# Nanobody design against a Geomicrobium GNAT acetyltransferase

A helical arginine, the second in a run of four basic residues, is the landmark of this site on a GNAT family acetyltransferase from Geomicrobium sp. JCM 19055. Around it lie strands and helices bearing aliphatic, aromatic and charged side chains. All structures and binding changes here are computed, and none is measured in the lab.

Target sequence, possibly one domain of the protein: MDANDQLIGFIYGYTSKPGQADHEQFKTTLNKDLYDQWLHHCFVITGIVIHPTIRRKKIVRYLIEHITNVVRHKTAILTLELSNKKDRNLYKQLGWDLICDHHYPSSIIKPFVIMGKQLQSTPQLTSQA

Starting nanobody: QVQLQESGGGLVQPGGSLRLSCAASGRTLSLYNASWFRQAPGKEREFVAVAAARGGSTFYADSVQGRFTVSRDDAKNTVYLQMNSLKPEDTAVYYCAIEPPLPYDDDDRYWGQGTQVTVSA

A model of the two together, with the target as the first chain:
């Protein structure tokens, strides 16, 4: 998990691993091909906290680009409510793909989307995260 | 319909402690970032602490690091702010807020009504 502890905000997440509650829910939601493509070496972006006096668009873009450039995972995913068309369009513009639009976290009856980004492939040895 | 209700504020002497509570209705709090902000008279609202969604990490403003602890009780759908070693500079109205874990716009944030904390006024 990373945090960017700057005056302007923080972004955080974790490595998705089998056995985690959220990982198993993703596995249930995605068919096998999508699960295999997206969840084996995956960083899940969990959230962003931004100072309330700062323009959020530029900072969100900066933090998302930063974390995806520093993690060593092959993919990153995030989730947001399906009804949040503005943010879905933003992440699409940042190069994120819509993976699924029918994710229902176990305590929520509203549909969520799962969005993902293939991270830069590099020919390097796998390391423990 | 989301409603957030803060409680636990009051008057306390420097060095004292208070515990703020924020009870949520209309949303399952564990799926949201739950945060505390504060606003002193004549100042802009400032970040204090956040408890990340789904039992994730906590983060604090530098001015409160080591003195304040944010936590949540999912069974009560409530987030707390334990404030220790209080200083006159901590005097403010404290607001809780929730937002989706990946907020993009301030419109995604819901605010409570606020609770006053006064340190040896």
């Amino acid at each position: 998990m990373d945090a960017n502890d700057q005056l302007i905000g923080f972004i955080y997440g974790y490595t998705s691993k089998p056995g985690q509650a959220d990982h198993e829910q993703f596995k249930t939601t995605l068919n096998k091909d999508l699960y295999d493509q997206w969840l084996h070496h995956c960083f899940v972006i969990t959230g962003i906290v931004i100072h309330p006096t700062i323009r959020r668009k530029k900072i969100v873009r900066y933090l998302i680009e930063h974390i995806t450039n520093v993690v060593r995972h092959k993919t990153a995913i995030l989730t947001l409510e399906l009804s949040n068309k503005k943010d879905r369009n933003l992440y699409k513009q940042l190069g994120w793909d819509l993976i699924c639009d029918h994710h229902y976290p176990s305590s929520i009856i509203k549909p969520f989307v799962i969005m993902g980004k293939q991270l830069q492939s590099t020919p390097q040895l796998t390391s423990q995260a | 319909q989301v409603q957030l209700q803060e409680s636990g504020g009051g008057l306390v002497q420097p060095g004292g402690s208070l515990r703020l509570s924020c009870a949520a209705s209309g949303r399952t709090l564990s799926l949201y970032n739950a945060s505390w902000f504060r606003q002193a008279p004549g100042k802009e609202r400032e970040f204090v602490a956040v408890a990340a969604a789904r039992g994730g990490s906590t983060f604090y403003a530098d001015s409160v690091q080591g003195r304040f602890t944010v936590s949540r009780d999912d069974a009560k759908n409530t987030v707390y702010l334990q404030m220790n070693s209080l200083k006159p500079e901590d005097t403010a109205v404290y607001y809780c807020a929730i937002e989706p874990p990946l907020p993009y716009d301030d419109d995604d944030r819901y605010w409570g009504q606020g609770t006053q904390v006064t340190v040896s006024a």

Numbering is sequential along each chain and follows no antibody scheme. Every replacement is in the binder, and each round is made on the running best and compared with it. The starting design has no reliably modelled position on the target.

## Round 1: Thr28Met

With Thr28Met, the predicted association with the target seems to hold. A longer, hydrophobic side chain in CDR1 leaves the binder's placement as uncertain as before, and the starting design remains the running best.

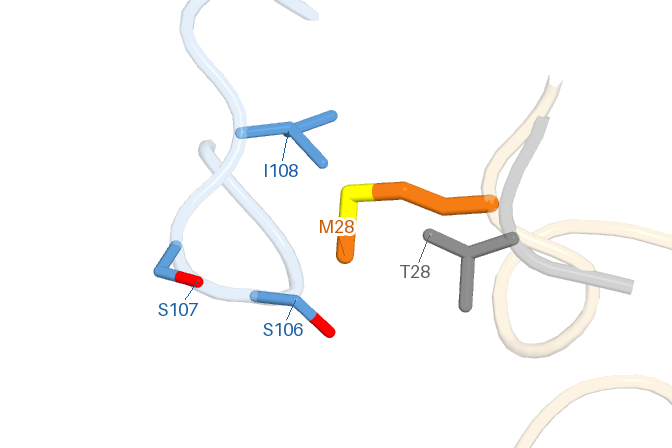
Thr28Met near target Ser106, Ser107 and Ile108, with the old side chain gray, the new one orange and target residues blue. The close-ups each come from a single predicted structure, whose polar contacts are dashed; some don't hold up in repeat predictions, and the text doesn't count them.

## Round 2: Arg27Pro

Arg27Pro: predicted binding holds steady versus the running best. Proline removes a positive charge and stiffens CDR1, but makes no consistent contact with the target. It is not kept.

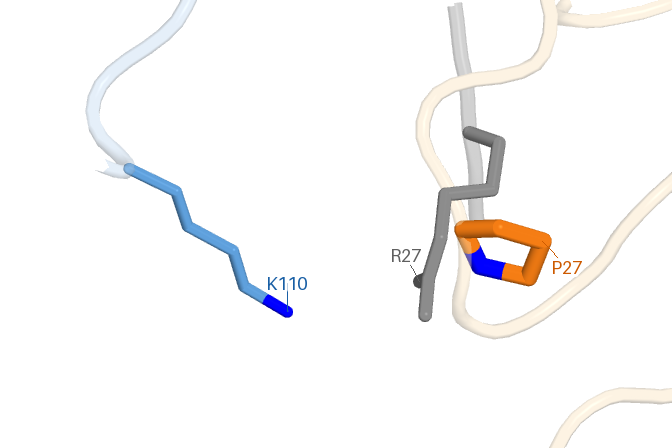
Arg27Pro near target Lys110.

## Round 3: Val50Trp/Asp106Trp

With Val50Trp/Asp106Trp installed, the nanobody is expected to be an inferior binder. Large aromatic rings enter CDR2 and CDR3, but neither design docks convincingly, so no contact explains the decline. Both are dropped.

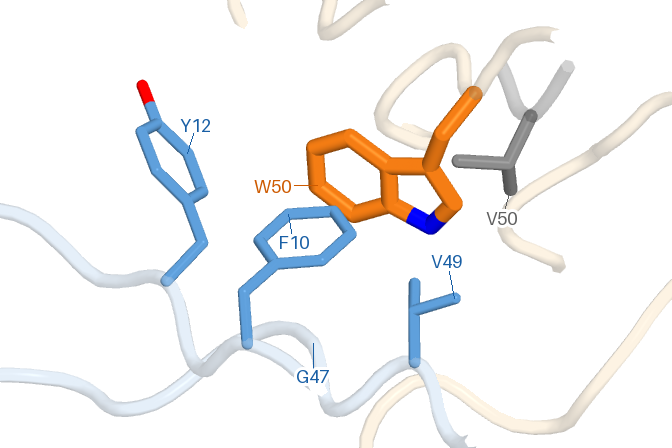
Val50Trp near target Phe10, Tyr12, Gly47 and Val49.

## Round 4: Asn33Arg

Bottom line on Asn33Arg: poorer predicted binding. A short, neutral amide in CDR1 becomes a long cation. The placement stays unresolved, leaving the cause open, and Asn33 is retained.

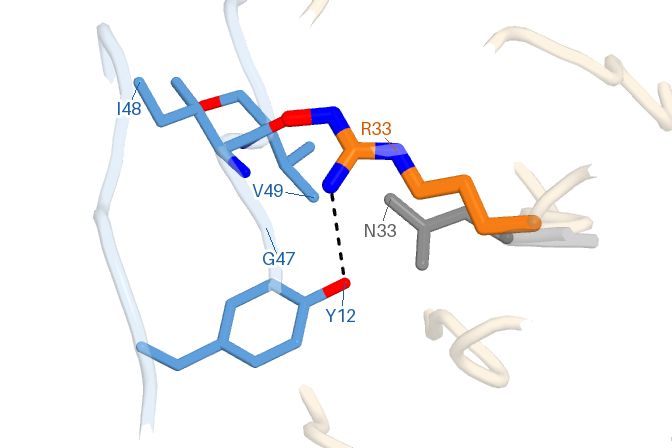
Asn33Arg near target Tyr12, Gly47, Ile48 and Val49.

## Round 5: Ala53Pro/Pro101Arg/Leu102Ile/Pro103Ser

With Ala53Pro/Pro101Arg/Leu102Ile/Pro103Ser, the modelled association appears unchanged. CDR2 gains a proline, while CDR3 loses two and acquires a positive charge. Freeing the CDR3 backbone in this way yields no definite binding mode, and the set is not adopted.

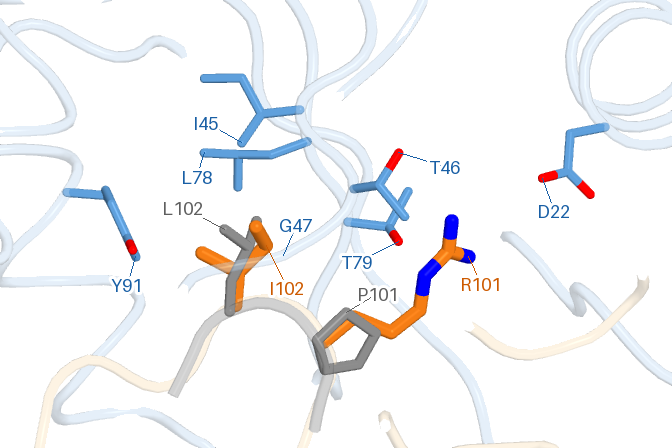
Leu102Ile and Pro101Arg near target Asp22, Ile45 to Gly47, Leu78 and Tyr91.

## Round 6: Asn33Ile/Glu99Ser

Asn33Ile/Glu99Ser: predicted binding deteriorates versus the running best. CDR1 loses a hydrogen-bonding amide and CDR3 a negative charge. There are no dependable contacts to separate the two effects, and neither replacement stays.

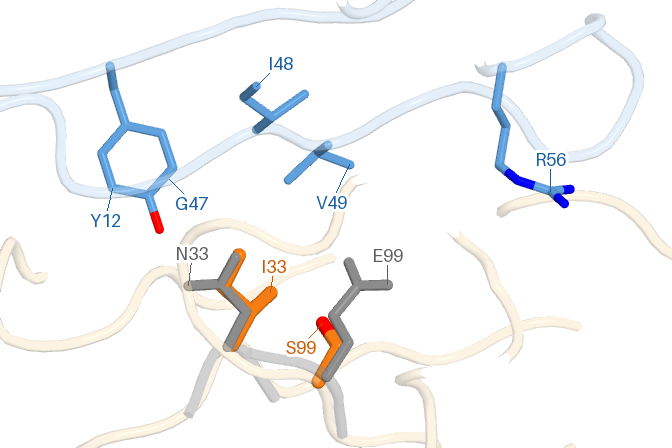
Asn33Ile and Glu99Ser near target Tyr12, Ile48, Val49 and Arg56.

## Round 7: Leu31Asp/Asn33His/Glu99His/Arg109Tyr

With Leu31Asp/Asn33His/Glu99His/Arg109Tyr installed, the design is predicted to bind less well. CDR1 trades a hydrophobic residue for an acid and an amide for a ring, while CDR3 trades two charges for rings. The complex remains ill defined, and the set is discarded.

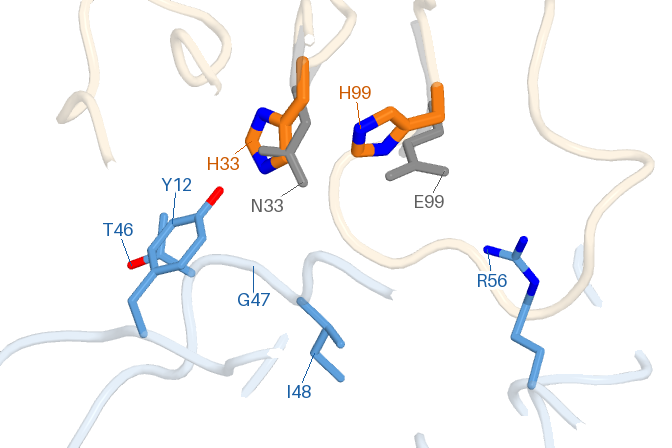
Asn33His and Glu99His near target Tyr12, Thr46, Ile48 and Arg56.

## Round 8: Thr28His/Asn33Ile/Glu99Val/Tyr104Asp

Bottom line on Thr28His/Asn33Ile/Glu99Val/Tyr104Asp: weaker computed binding. Again there is no trustworthy placement to interpret, and the starting design stands. Every variant lacking Asn33 has fared worse, though only round 4 tests that position alone.

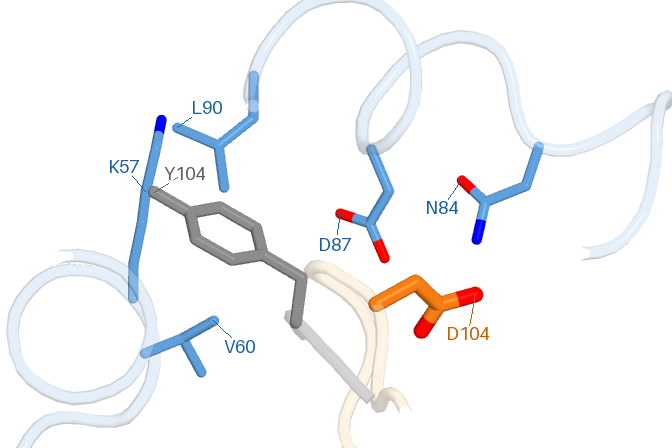
Tyr104Asp near target Lys57, Val60, Asp87 and Leu90.

## Round 9: Pro103Leu/Tyr104Gly

With Pro103Leu/Tyr104Gly, the predicted association seems to improve, and CDR3 takes up a defined position. Binder Leu103 lies against target Arg56 and hydrogen-bonds to it through its backbone, while the backbone of binder Gly104 bonds to target Asp87.

Leucine suits the aliphatic stem of an arginine, and the added flexibility may help the loop present its backbone. Neither replacement is tested alone. The pair becomes the running best.

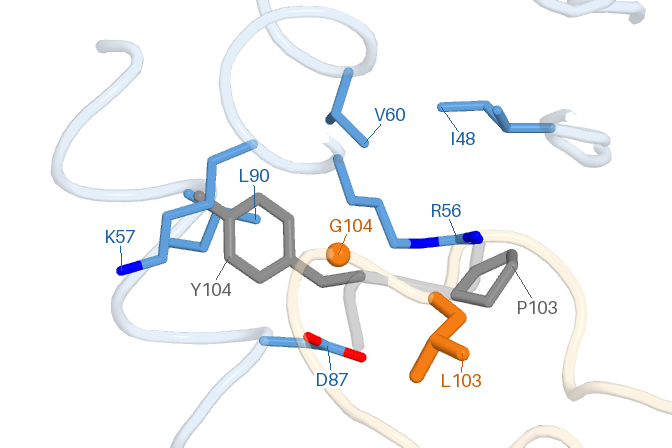
Tyr104Gly and Pro103Leu near target Ile48, Arg56, Lys57, Val60, Asp87 and Leu90.

## Round 10: Pro101Lys/Asp106Glu

Pro101Lys/Asp106Glu: predicted binding deteriorates sharply. Beforehand, binder Pro101 grazes the target strand at Thr46, Gly47 and Ile48, and binder Asp106 rests against target Lys86. Afterwards, the binder has no reliable placement. A long lysine may not fit so near the strand, but the lengthened acid could also contribute. Both are rejected.

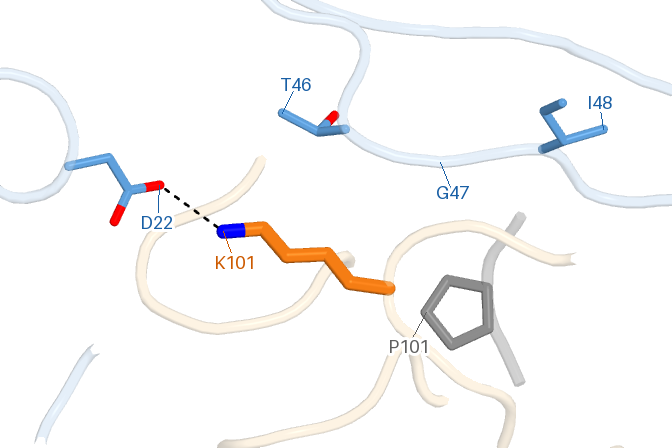
Pro101Lys near target Asp22, Thr46, Gly47 and Ile48.

## Round 11: Arg109Tyr

With Arg109Tyr installed, the nanobody is expected to prove an inferior binder. In CDR3, Arg109 hydrogen-bonds to the backbone of target Ile50 and leans on Pro52, although it is close to the like-charged Arg56. Tyrosine removes that repulsion, yet the defined binding mode disappears. The arginine's contacts apparently outweigh its charge penalty, and it stays.

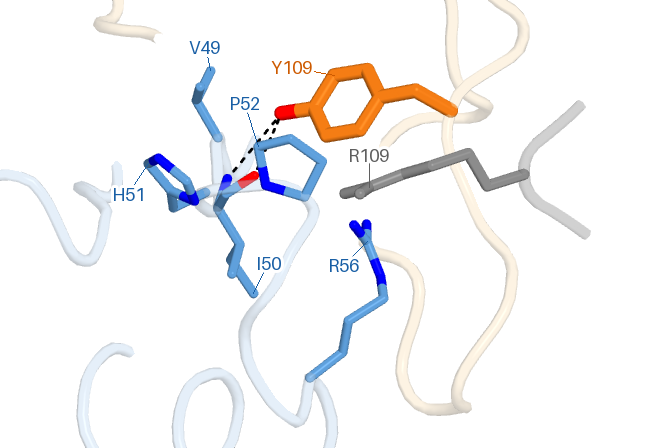
Arg109Tyr near target Val49 to Pro52 and Arg56.

## Round 12: Phe59His/Pro101Glu/Leu103Arg/Gly104Arg

Bottom line on Phe59His/Pro101Glu/Leu103Arg/Gly104Arg: much poorer predicted binding. In the running best, CDR2's Phe59 sits against target Phe10 and Tyr12, Pro101 skims the strand, and binder positions 103 and 104 bond to target Arg56 and Asp87. The variant cannot be placed with confidence. New arginines beside target Arg56 and Lys57 plausibly cause repulsion, though any of the four changes could be responsible. None is kept.

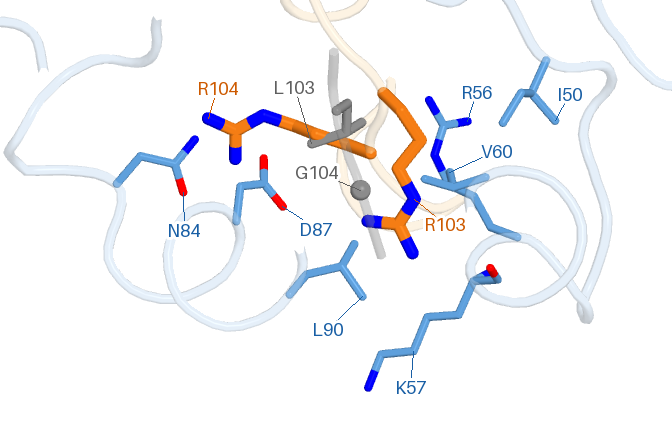
Gly104Arg and Leu103Arg, laid onto the earlier design's pose, near target Arg56, Lys57, Val60 and Asp87.

## Round 13: Phe59Asp/Pro101Ser/Gly104Tyr/Asp108Gly

With Phe59Asp/Pro101Ser/Gly104Tyr/Asp108Gly, the modelled association improves greatly, giving a new running best.

Binder Tyr104 keeps the backbone bond to target Asp87 and adds a ring that nestles among Lys57, Val60, Asp87, Leu90, Tyr91 and Leu94, a largely hydrophobic helical pocket. The starting design also has Tyr104, so the ring evidently needs the right surrounding loop.

Where proline only brushed the strand, binder Ser101 hydrogen-bonds to the backbone of target Thr46 and pairs backbone to backbone with Ile48. Serine offers the amide hydrogen that proline lacks, without the bulk of the lysine or glutamate tried there.

Binder Asp59 still touches target Phe10, gives up Tyr12 and gains a hydrogen bond to His51. Position 108 makes no lasting contact before or after. Elsewhere, binder Ala52, Arg54 and Asp105 come to rest on target Phe10, Thr46 and Lys86, respectively. Binder Asn33 loses its bond to target Tyr12, and binder Trp111 leaves target Pro52. The gain belongs to the set as a whole.

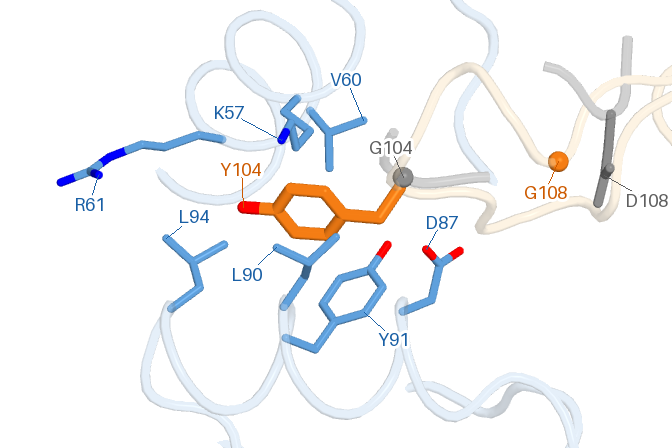
Gly104Tyr and Asp108Gly, with target Lys57, Val60, Asp87, Leu90, Tyr91 and Leu94.

## Round 14: Leu102Ile/Arg109Tyr

Leu102Ile/Arg109Tyr: predicted binding falls far below the running best. Binder Leu102 covers target Thr46, Gly47, Ile48 and Leu78, with a backbone bond to Tyr91. Isoleucine keeps most of this, but loses Ile48 and picks up Ile45 and Tyr91. Binder Tyr109 escapes the arginine's repulsion from target Arg56 but only brushes Ile50, Pro52 and Arg56.

These modest shifts do not readily explain so large a drop. Isoleucine's branching may suit the strand less well, and Arg109Tyr is already unfavorable alone in round 11. Both are dropped.

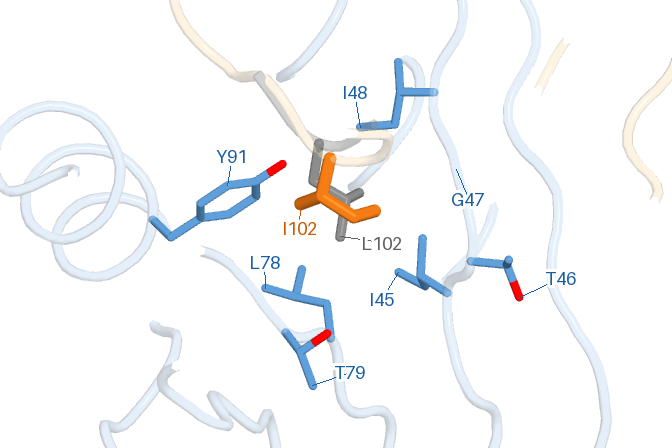
Leu102Ile near target Ile45 to Ile48, Leu78, Thr79 and Tyr91.

## Round 15: Ser57Asp/Leu102Ile/Leu103Ile/Asp107Asn

With Ser57Asp/Leu102Ile/Leu103Ile/Asp107Asn installed, the design is expected to be a far inferior binder. Before the change, CDR2's Ser57 lightly touches target Phe10, the two leucines engage the strand and Arg56, and binder Asp107 forms a salt bridge with target Lys86. After it, no dependable placement remains. Neutralizing the acid and crowding the CDR3 backbone with branched residues are both plausible causes. The running best is unchanged.

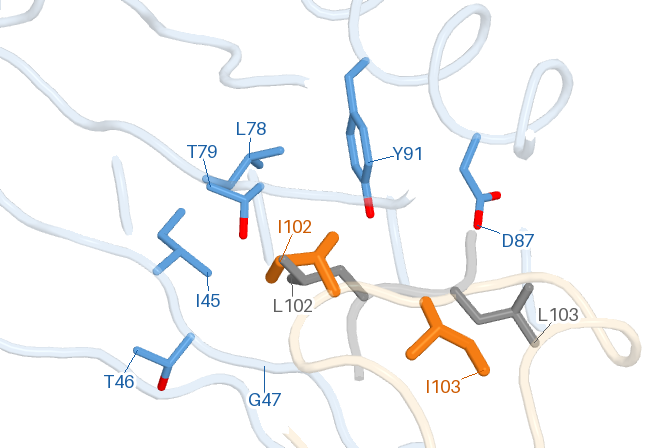
Leu102Ile and Leu103Ile near target Ile45 to Gly47, Leu78, Asp87 and Tyr91.

## Round 16: Leu31Tyr

Bottom line on Leu31Tyr: improved predicted binding. In CDR1, leucine reaches only target Ile108, whereas tyrosine spans Pro105, Ile108 and Phe112. The broader ring probably covers this hydrophobic patch more fully, and rings commonly stack well on proline and phenylalanine. As the only change, it earns the credit and joins the running best.

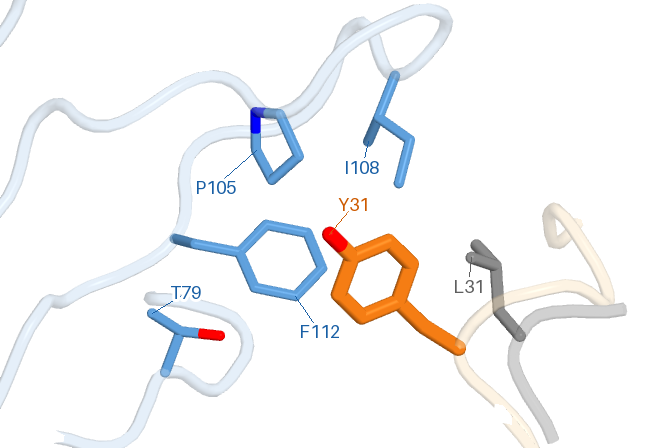
Leu31Tyr near target Thr79, Pro105, Ile108 and Phe112.

## Round 17: Gly55Arg/Leu103Phe/Tyr104Phe/Asp106Thr

With Gly55Arg/Leu103Phe/Tyr104Phe/Asp106Thr, the predicted association seems to deteriorate badly. In CDR2, a faint contact between Gly55 and target Tyr12 gives way to Arg55 lying on Tyr14. Binder Phe103 moves to target Ile50, giving up both the packing and the backbone bond with Arg56. Binder Phe104 keeps the pocket and the Asp87 bond, and also reaches Arg61.

Binder position 106 leaves target Arg56 to hydrogen-bond with Asn84 and Asp87. Binder Asn33 regains target Tyr12, but the salt bridge from binder Asp107 to target Lys86 breaks. Losing hold of Arg56 and Lys86 may outweigh the new contacts, though no replacement is isolated. The set is rejected.

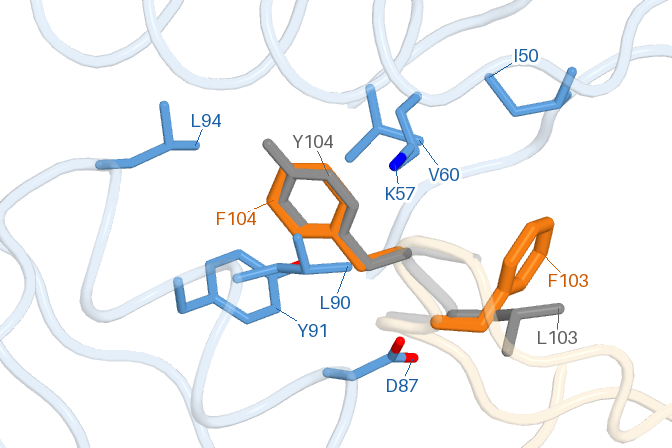
Tyr104Phe and Leu103Phe near target Ile50, Lys57, Val60, Asp87, Leu90, Tyr91 and Leu94.

## The final design

The best design overall comes from round 16 and differs from the start by Leu31Tyr/Phe59Asp/Pro101Ser/Pro103Leu/Asp108Gly, with Tyr104 removed and later restored. It is predicted to bind far better than the start, through a confidently modelled interface.

Final sequence: QVQLQESGGGLVQPGGSLRLSCAASGRTLSYYNASWFRQAPGKEREFVAVAAARGGSTDYADSVQGRFTVSRDDAKNTVYLQMNSLKPEDTAVYYCAIEPSLLYDDDGRYWGQGTQVTVSA

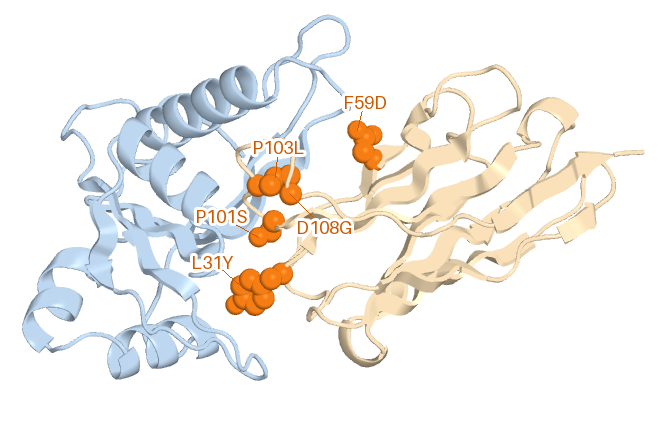
The whole final complex, with the target pale blue, the binder pale orange and side chains that differ from the start as orange spheres.

## What this target wants from a binder

The predictions favor an interface centered on CDR3: a small, polar Ser101 bonding to the target strand at Thr46 and Ile48, Leu102 covering that strand and Leu78, Leu103 along target Arg56, and an aromatic Tyr104 in the helical pocket. Support for these residues comes from combined replacements and modelled contacts.

Acids complement the basic rim. In the final model, binder Glu99 pairs with target Arg56, Asp105 with Lys57 and Lys86, and Asp107 with Lys86. Around this core, binder Arg54 pairs with target Asp22, Asp59 bonds to His51, and framework Phe37 and Phe47 rest on Pro52.

Single replacements support an aromatic ring at binder position 31 for the target's Pro105, Ile108 and Phe112 patch. They also favor Asn33, which finally bonds to the backbone of target Ile48, over arginine, and Arg109 over tyrosine despite the nearby positive charge.

Once the binder has a defined placement, the predictions disfavor sets that put long charged residues at 101, put isoleucine at 102, replace Leu103 or break the salt bridge from Asp107.